The target, a glutathione S-transferase C-terminal domain-containing protein from Thalassomonas: MYKLYYAPDACSLAIHISLEELNADFKPLRVNIGEEVSPELLEVNPLATVPVLIDDDLILTEGVAILNYLADHFPTSSLRPETGKARGEFYQWMNILSAGLHRSYCRAFAPGAYVKSEPAADEVYEVADEEIQEMFIFIDKHLASRSYLLGEQVSFIDFYLFAMLGWTDALSCPLSSYENLSAFYERIRVRPAVQRAYATENE

The starting design, a 70-residue minibinder: MTEKEKRKILNEIQDHATREAIKLARKRNGGKHNEETAKEVRKLMKIFFSIVYKTKDPEEAYKKIKELLY

Predicted starting complex, target first:
């Protein structure tokens, strides 16, 4: 049985959905950001970040590390392609999402980690917003001929993108401005596993 | 708590508040990702940025932001 420390609608949602898609035996543990951090969470992650996956004595952080760990432990799952060219593309997308798109969101949502004045924070947000829009144009074009990032087979990276698409209302262009991204978002949103994850996180 | 630790917590509060603002604004706009939702979220974000930069105490900042969200 896994334990997942998550915060509602944070990037931990990608892991939460993935555990539901795998039909994994896990216990979701909510972290309420801005409130007193539980001693239990601090013992397993002194930085109090989410997601944290616990598997027996293993304490694993970092979303893409967690997703690949789960892929290794569910070898019959199709959520990570087999070794070869498709696996290379899967890793490429993991890095585009984790090192590119997600980092731009970090700058947009918490510019105070980068600059100390309010006017500078506004500038950081504006640049991050432009970077995200450029990434969305790229991904939207990519999805014009594909149901999912890797083609017609859904994978873990689709759940990671989905979690970040839920944040688009913080940007200058809404999700509805991107036809193929909007269709993709709806395709993922209606999945039973996504609905189960949301039901837990909204409680 | 050191000033570095306070700043880290303030950044986490700011990040979390943005996600809650998205959820609140979508609920008020029929669950849609549209221009009205985005405008409301951006207005709330600007207020949250100001609170975080002016208050500097994590508990106080969180209380002010919570009152705007809930």
């Amino acid at each position: 049985m896994y334990k997942l420390y998550y915060a509602p609608d944070a990037c931990s949602l990608a892991i939460h959905i993935s555990l539901e898609e795998l039909n994994a035996d896990f216990k979701p543990l909510r972290v309420n950001i801005g409130e007193e951090v539980s001693p239990e969470l601090l013992e397993v992650n002194p930085l109090a970040t989410v997601p944290v996956l616990i598997d027996d004595d293993l304490i694993l952080t970092e979303g893409v590390a967690i997703l690949n760990y789960l892929a290794d432990h569910f070898p019959t799952s199709s959520l990570r392609p087999e070794t070869g060219k498709a696996r290379g593309e899967f890793y490429q997308w993991m890095n585009i999402l984790s090192a590119g798109l997600h980092r731009s969101y970090c700058r947009a949502f918490a510019p105070g980690a980068y600059v100390k004045s309010e006017p500078a924070a506004d500038e950081v947000y504006e640049v991050a917003d432009e970077e995200i829009q450029e990434m969305f144009i790229f991904i939207d074009k990519h999805l014009a001929s594909r149901s999912y990032l890797l083609g017609e087979q859904v994978s873990f990276i689709d759940f990671y993108l989905f979690a970040m698409l839920g944040w688009t209302d913080a940007l200058s262009c809404p999700l509805s401005s991107y036809e193929n991204l909007s269709a993709f978002y709806e395709r993922i949103r209606v999945r039973p596993a996504v609905q189960r994850a949301y039901a837990t996180e909204n409680e | 708590m050191t000033e570095k630790e306070k700043r880290k917590i303030l950044n986490e509060i700011q990040d979390h508040a943005t996600r809650e603002a998205i959820k609140l604004a979508r609920k008020r706009n029929g669950g849609k990702h549209n221009e009205e939702t985005a405008k409301e979220v951006r207005k709330l974000m600007k207020i949250f940025f100001s609170i975080v930069y002016k208050t500097k105490d994590p508990e106080e900042a969180y209380k002010k932001i919570k009152e705007l969200l809930y």

Let's begin with the site. The binder's first two helices lay across two stretches of the target, one running from Phe109 to Tyr125 and the other from Gly166 to Leu175. These offered aromatic rings, small side chains, loop backbone and acidic groups such as Asp169. All the structures and binding outcomes here were computed, not measured. Each candidate was built on the best design so far, which I'll call the reference, and substitutions always refer to the binder.

## Candidate 1

We start with p.Asn34Met, in the loop after the binder's first helix, where the asparagine only grazed target Asp169 and Pro174.

The variant was predicted to bind far less avidly than the reference, and was dropped. It could not be placed reliably on the target. Such faint contacts don't explain that, though methionine may have suited the loop's shape poorly.

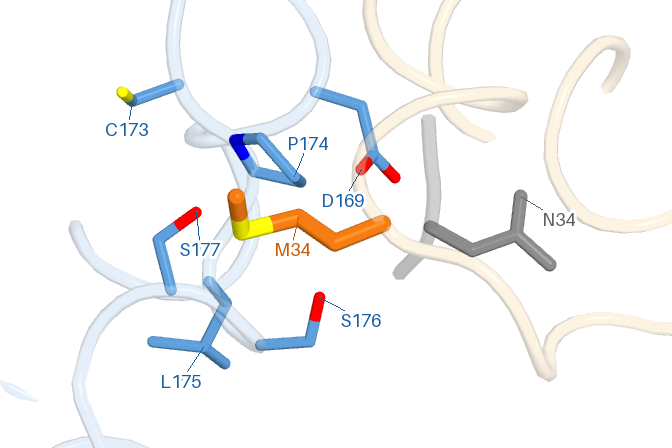
Here is p.Asn34Met, overlaid on the earlier pose near target Asp169 and Pro174, with the old side chain gray, the new one orange and target residues blue. Dashes in these pictures mark polar contacts in a single prediction; the text goes by what most predictions agree on, which may be fewer bonds.

## Candidate 2

Next came p.Asn11Leu/p.Gln14Trp, in the first helix. Asn11 rested against target Gly112 and Ala113, while Gln14 brushed Phe109 through Gly112.

This variant showed much poorer predicted binding and was set aside. No dependable pose emerged. Two greasy side chains, one very bulky, may have fitted badly against this loop's polar backbone, but neither was tried alone.

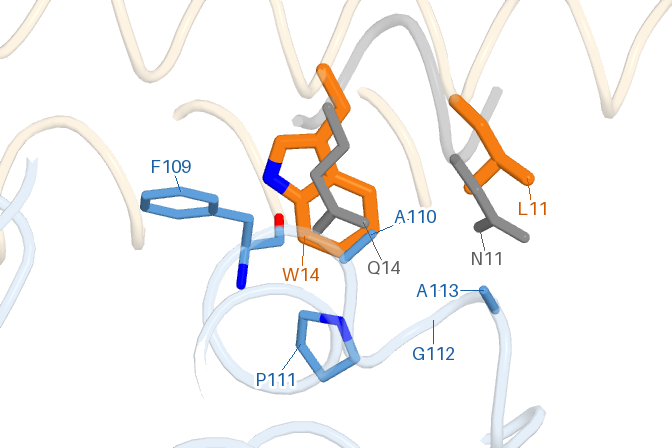
This is p.Asn11Leu/p.Gln14Trp beside target Phe109 through Ala113.

## Candidate 3

In p.Glu12Gln/p.Tyr53Phe, the first-helix glutamate had skimmed target Ile33 and Leu47. The second-helix tyrosine had lain against target Lys116, Ser117, Glu118 and Ala121, hydrogen bonding to the backbone of Gly112 and Val115.

Here's the takeaway: predicted binding improved, and this became the reference. Phe53 filled the same spot without those hydrogen bonds, suggesting that the ring mattered more than the hydroxyl. Gln12 shed a charge but remained at the margin. Either could have supplied the gain.

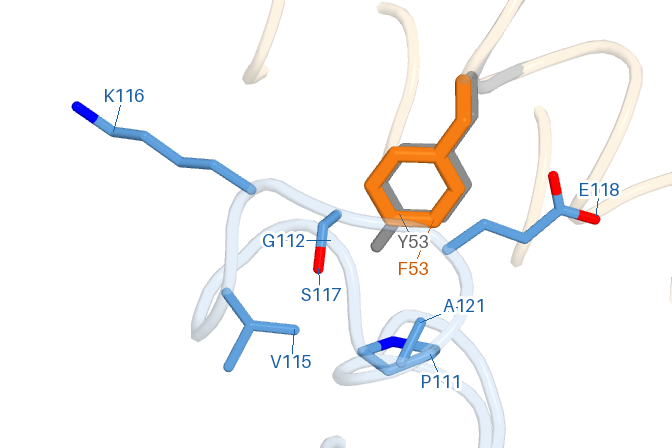
Here p.Tyr53Phe appears with target Gly112, Val115 through Glu118, and Ala121.

## Candidate 4

Back in the binder's loop, we had p.Lys32Phe/p.His33Lys. Lys32 hardly reached target Asp169, whereas His33 hydrogen bonded to Asp169 and Tyr185 and also touched Gly166.

With both substitutions, the modelled interaction was essentially undisturbed, so the reference stayed. Phe32 settled against target Leu175 and Tyr185, while Lys33 met Ser176 instead. The new hydrophobic contact may have offset the histidine's lost bonds.

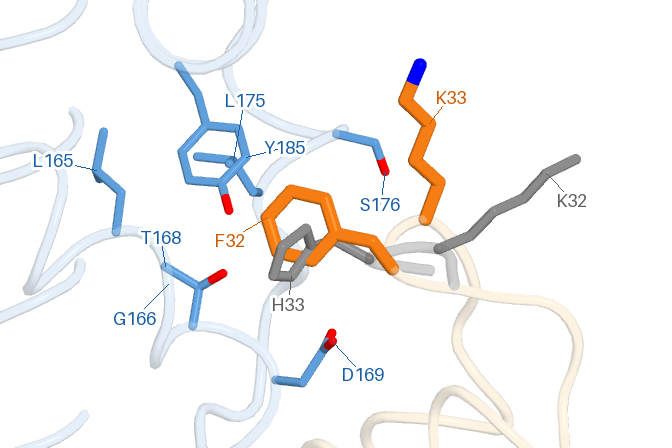
This is p.Lys32Phe/p.His33Lys near target Asp169, Leu175, Ser176 and Tyr185.

## Candidate 5

The pair p.Arg7Lys/p.Ile13Val shortened two first-helix side chains. Arg7 sat near the like-charged target Lys116, and Ile13 just reached target Gly34.

The variant was expected to bind less avidly, and wasn't kept. Lys7 only grazed target Ala113, and Val13 remained peripheral. Binder Asn11 lost its packing on Gly112 and its bond to the Ala113 backbone, so this end of the helix may have loosened.

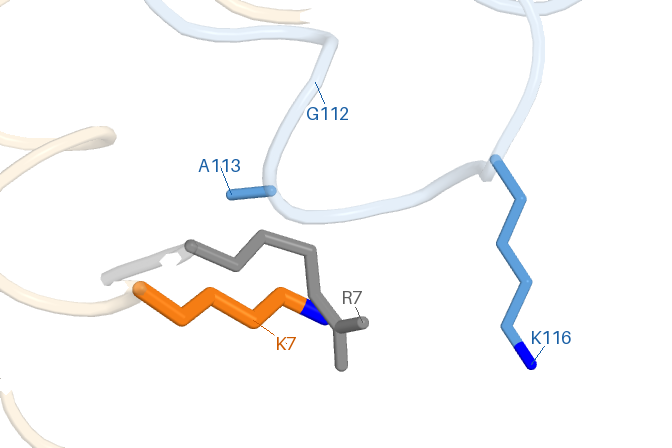
Here is p.Arg7Lys by target Gly112, Ala113 and Lys116.

## Candidate 6

Now to the second helix, with p.Arg42Lys/p.Met45Tyr. Arg42 hydrogen bonded to the backbone of target Leu171 and leaned on Ser172. Met45 nestled against target Tyr125 and Ala170.

This variant showed poorer computed binding and was discarded. Lys42 made only glancing contacts. Tyr45 kept Tyr125 and bonded to the backbone of target Ala108, but left Ala170. Perhaps a rigid ring fitted less well than flexible methionine, although the pair didn't isolate that.

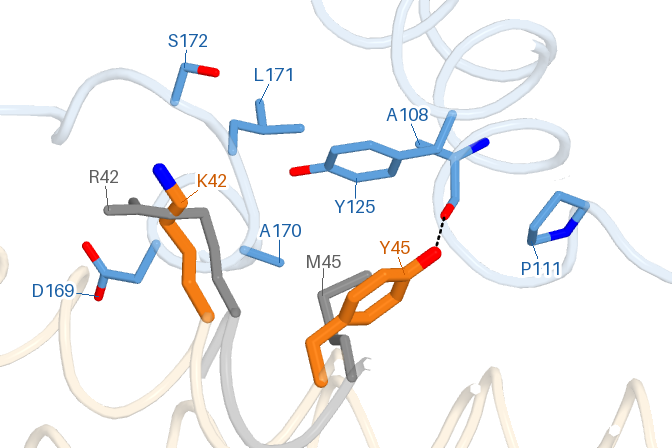
This is p.Arg42Lys/p.Met45Tyr among target Ala108, Tyr125 and Ala170 through Ser172.

## Candidate 7

On the same helix came p.Ala38Asn/p.Phe49Leu. The alanine had touched target Asp169, and the phenylalanine Pro111.

The upshot was that predicted binding improved, giving us a new reference. Asn38 hydrogen bonded to the backbone of target Thr168, Leu171 and Cys173, and rested against Asp169 and Pro174. Leu49 shifted to target Glu118 and Ala121. An amide can satisfy exposed backbone as a methyl group cannot, which plausibly helped, but the credit belonged to the pair.

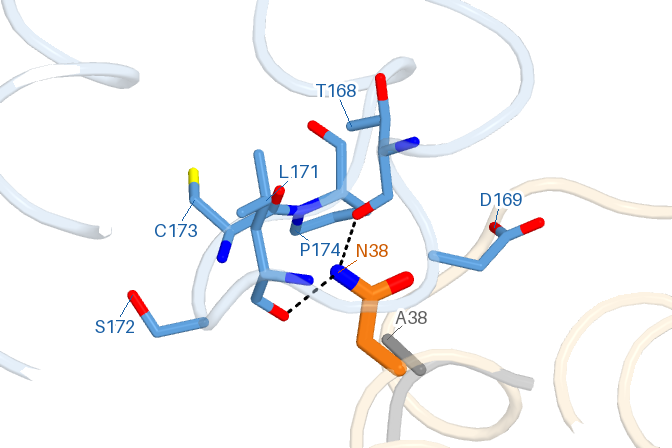
Here p.Ala38Asn faces target Thr168, Asp169 and Leu171 through Pro174.

## Candidate 8

With p.Asn38Ser/p.Phe53Tyr, the second helix gave up that backbone-bonding amide, and the ring lying along target Lys116 to Glu118 regained its hydroxyl.

The predicted interaction was left much as it was, and the reference stood. Ser38 bonded to the backbone of target Asp169 and Leu171, and Tyr53 to that of Val115 and Ser117. Apparently another small polar residue could serve at 38, and either ring at 53, unless opposing effects cancelled.

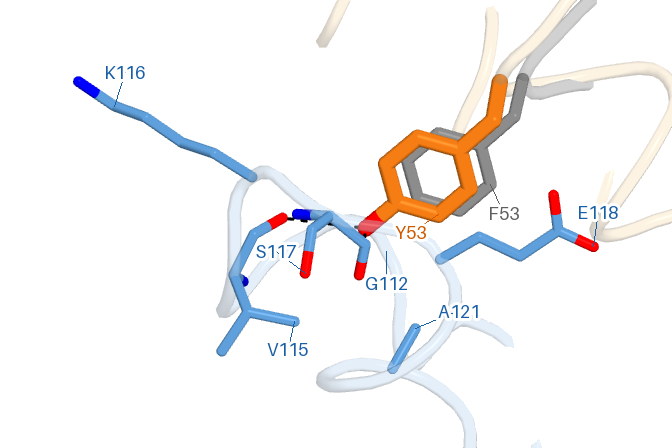
This is p.Phe53Tyr alongside target Gly112, Val115 through Glu118, and Ala121.

## Candidate 9

Then came p.His33Met/p.Leu49Phe. The loop histidine bonded to target Asp169 and touched Leu175 and Tyr185, while the second-helix leucine met Glu118 and Ala121.

This variant was predicted to bind about as well as the reference, and didn't replace it. Met33 kept the packing without the hydrogen bond, and Phe49 returned to target Pro111. Both positions seemed to accept more than one way of covering the surface.

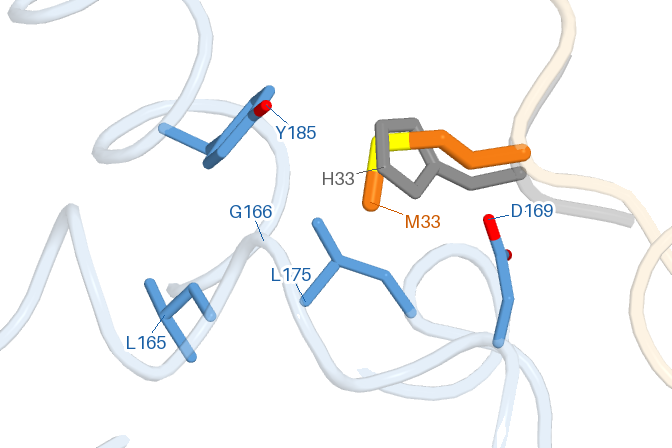
Here is p.His33Met near target Asp169, Leu175 and Tyr185.

## Candidate 10

A single substitution, p.Ile22Trp, enlarged a first-helix residue seated on target Trp167, Asp169 and Ala170.

It showed poorer predicted binding, so isoleucine stayed. Trp22 bonded to the backbone of target Ala170 and reached Leu171 and Ser172, but abandoned Trp167. Binder His16 and Arg19 also lost contact with target Ile33 and Ala10, respectively. The large indole probably displaced the helix.

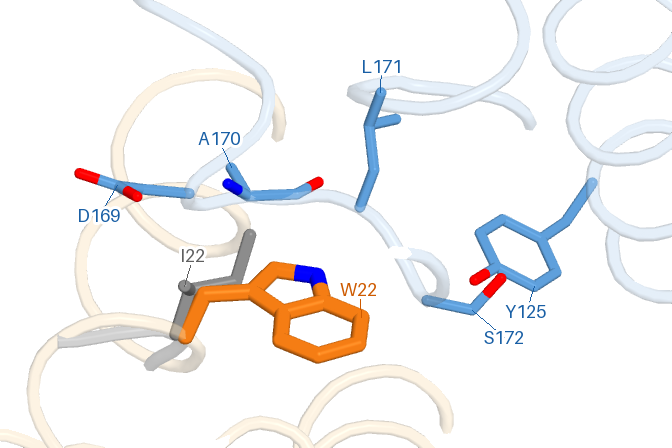
This is p.Ile22Trp, with the old binder overlaid on the new pose, by target Asp169 through Ser172.

## Candidate 11

In p.Gln12Tyr/p.Val41Lys, the first-helix glutamine had by now been bonding to the backbone of target Leu47. The second-helix valine had sat against target Asp169 and Ala170.

The takeaway here: computed binding deteriorated, and neither substitution was kept. Tyr12 traded its bond for contact with target Ile33. Lys41 bonded to the backbone of Asp169 and Leu171, while binder Ile22 lost target Trp167. A long, charged side chain may have disrupted a snug hydrophobic contact, though Tyr12 could have contributed.

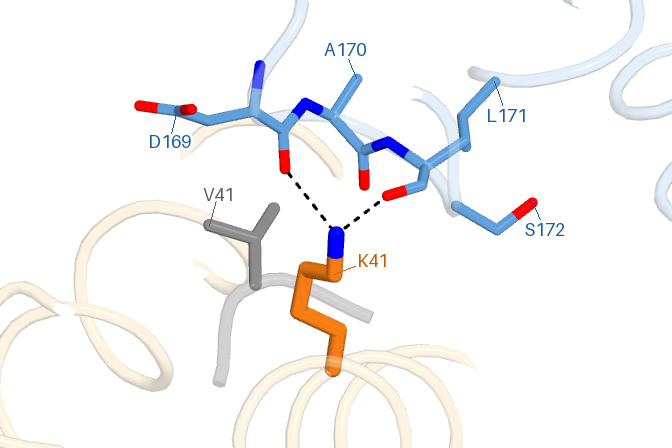
Here p.Val41Lys appears with target Asp169 through Ser172.

## Candidate 12

The pair p.Arg19Lys/p.Asn38Asp spanned two helices. Arg19 lay against target Ala10, Phe109 and Trp167, and Asn38 bonded to the backbone around Leu171.

Due to these substitutions, the modelled interaction was undermined, and the reference remained. Lys19 lost Ala10. Asp38 lost the backbone bonds and put a negative charge next to target Asp169. Repulsion was a likely cause, and aspartate also lacks a hydrogen bond donor, but the two changes weren't separated.

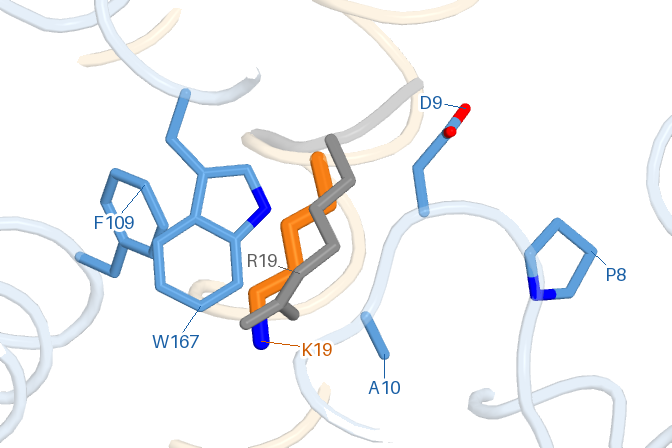
This is p.Arg19Lys near target Ala10, Phe109 and Trp167.

## Candidate 13

Next, p.Arg42Val/p.Lys46Asn removed two positive charges from the second helix. Arg42 touched target Ser172, while Lys46 had no consistent partner.

The variant was expected to bind far less avidly, and was dropped. It had no trustworthy pose. Valine's short reach, or the loss of charge facing an acidic surface, might have mattered, but the old contacts hardly accounted for so large a fall.

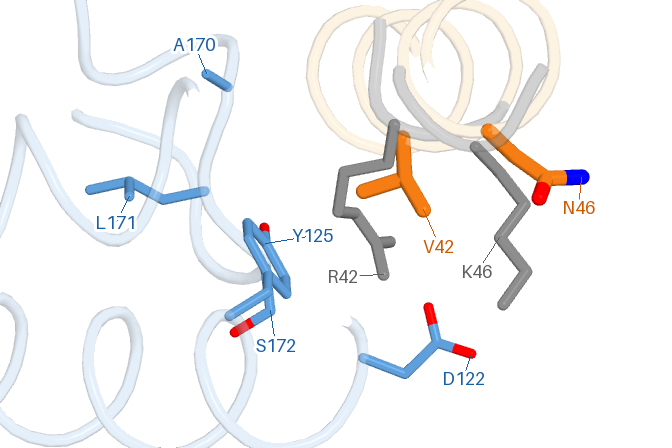
Here is p.Arg42Val/p.Lys46Asn, overlaid on the earlier pose near target Asp122, Tyr125 and Ser172.

## Candidate 14

In p.Arg26Leu/p.Lys46Tyr, the first-helix arginine had formed a salt bridge with target Asp169 and a hydrogen bond to the Gly166 backbone. Lys46, again, lacked a steady contact.

This variant showed much poorer predicted binding and went no further. Its position on the target was uncertain. Leucine could replace neither of arginine's polar interactions, which offered one explanation. But Lys46 had changed in both this candidate and the previous one, so it may have mattered more than its contacts implied.

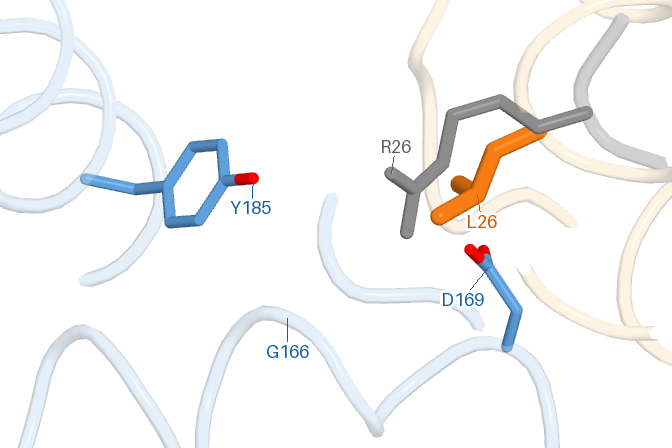
This is p.Arg26Leu, overlaid on the earlier pose by target Gly166, Asp169 and Tyr185.

## Candidate 15

We returned to the loop with p.His33Arg alone. The histidine had bonded to target Asp169 and rested on Leu175 and Tyr185.

The result was that predicted binding improved, and this became the reference. Arg33 formed a salt bridge with target Asp169 and hydrogen bonded to Thr168, Tyr185 and the Leu165 backbone. Its guanidinium group combines positive charge with several donors, probably explaining why it could build a network that lysine and methionine had not.

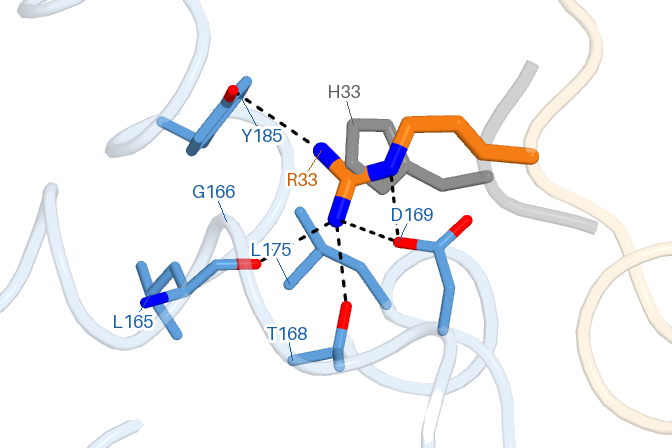
Here p.His33Arg sits among target Leu165, Thr168, Asp169 and Tyr185.

## Candidate 16

For p.Arg19Tyr/p.Asn34His, the first-helix arginine now touched target Asp9 and Ala10, and the loop asparagine grazed Pro174.

The computed interaction was largely undisturbed, so the reference stayed. Tyr19 added contacts with target Phe109 and Trp167, and His34 remained marginal. Gains and losses elsewhere may have balanced: binder Arg42, for example, formed a salt bridge with target Asp122 but lost its bond to the Leu171 backbone.

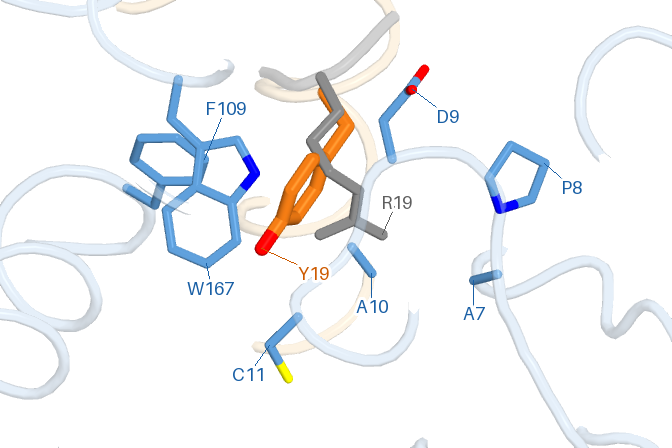
This is p.Arg19Tyr beside target Asp9, Ala10, Phe109 and Trp167.

## Candidate 17

Here p.Arg42Lys was tried by itself. The second-helix arginine lay against target Tyr125, Leu171 and Ser172, bonding to the Leu171 backbone.

The variant was predicted to bind about as well as the reference, and wasn't adopted. Lys42 kept Tyr125 and hydrogen bonded to Ser172, so either long, basic residue seemed adequate. That pointed toward Tyr45 as the problem in candidate 6, although the background had since changed.

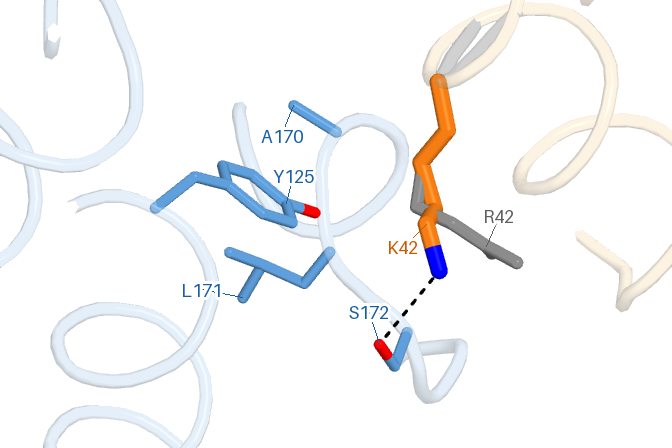
Here is p.Arg42Lys near target Tyr125, Leu171 and Ser172.

## What the target wanted

The best design was candidate 15, carrying p.Glu12Gln/p.His33Arg/p.Ala38Asn/p.Phe49Leu/p.Tyr53Phe. It had a confidently modelled interface and was predicted to bind far better than the starting design.

Its sequence: MTEKEKRKILNQIQDHATREAIKLARKRNGGKRNEETNKEVRKLMKIFLSIVFKTKDPEEAYKKIKELLY

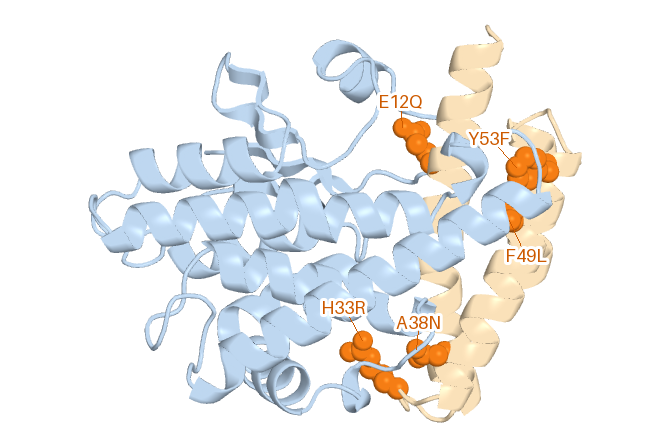
This is the whole final complex, with the target pale blue, the binder pale orange and side chains that differ from the start as orange spheres.

So what did the predictions favor? Around target Asp169, they favored positive charge and hydrogen bond donors. Binder Arg26 and Arg33 both paired with that acid, and Arg33 was the only gain traced to a single substitution. Binder position 38 suited a small, neutral polar residue, asparagine or serine, that could bond to the nearby target backbone.

The packing came from moderately sized hydrophobic side chains: binder Ile22 on target Trp167, Val41 on Ala170, Met45 on Tyr125, and leucine or phenylalanine at 49. An aromatic ring at 53 covered target Lys116 to Glu118. The predictions also supported a long, basic residue at 42, and keeping Lys46, which paired with target Asp122 in the final model.

They argued against tryptophan at 22 and methionine at 34. More tentatively, because these came in pairs, they argued against an acid at 38, lysine at 41, tyrosine at 45, greasy replacements at 11 and 14, shortening 7 and 13, and stripping positive charge from 26, 42 or 46.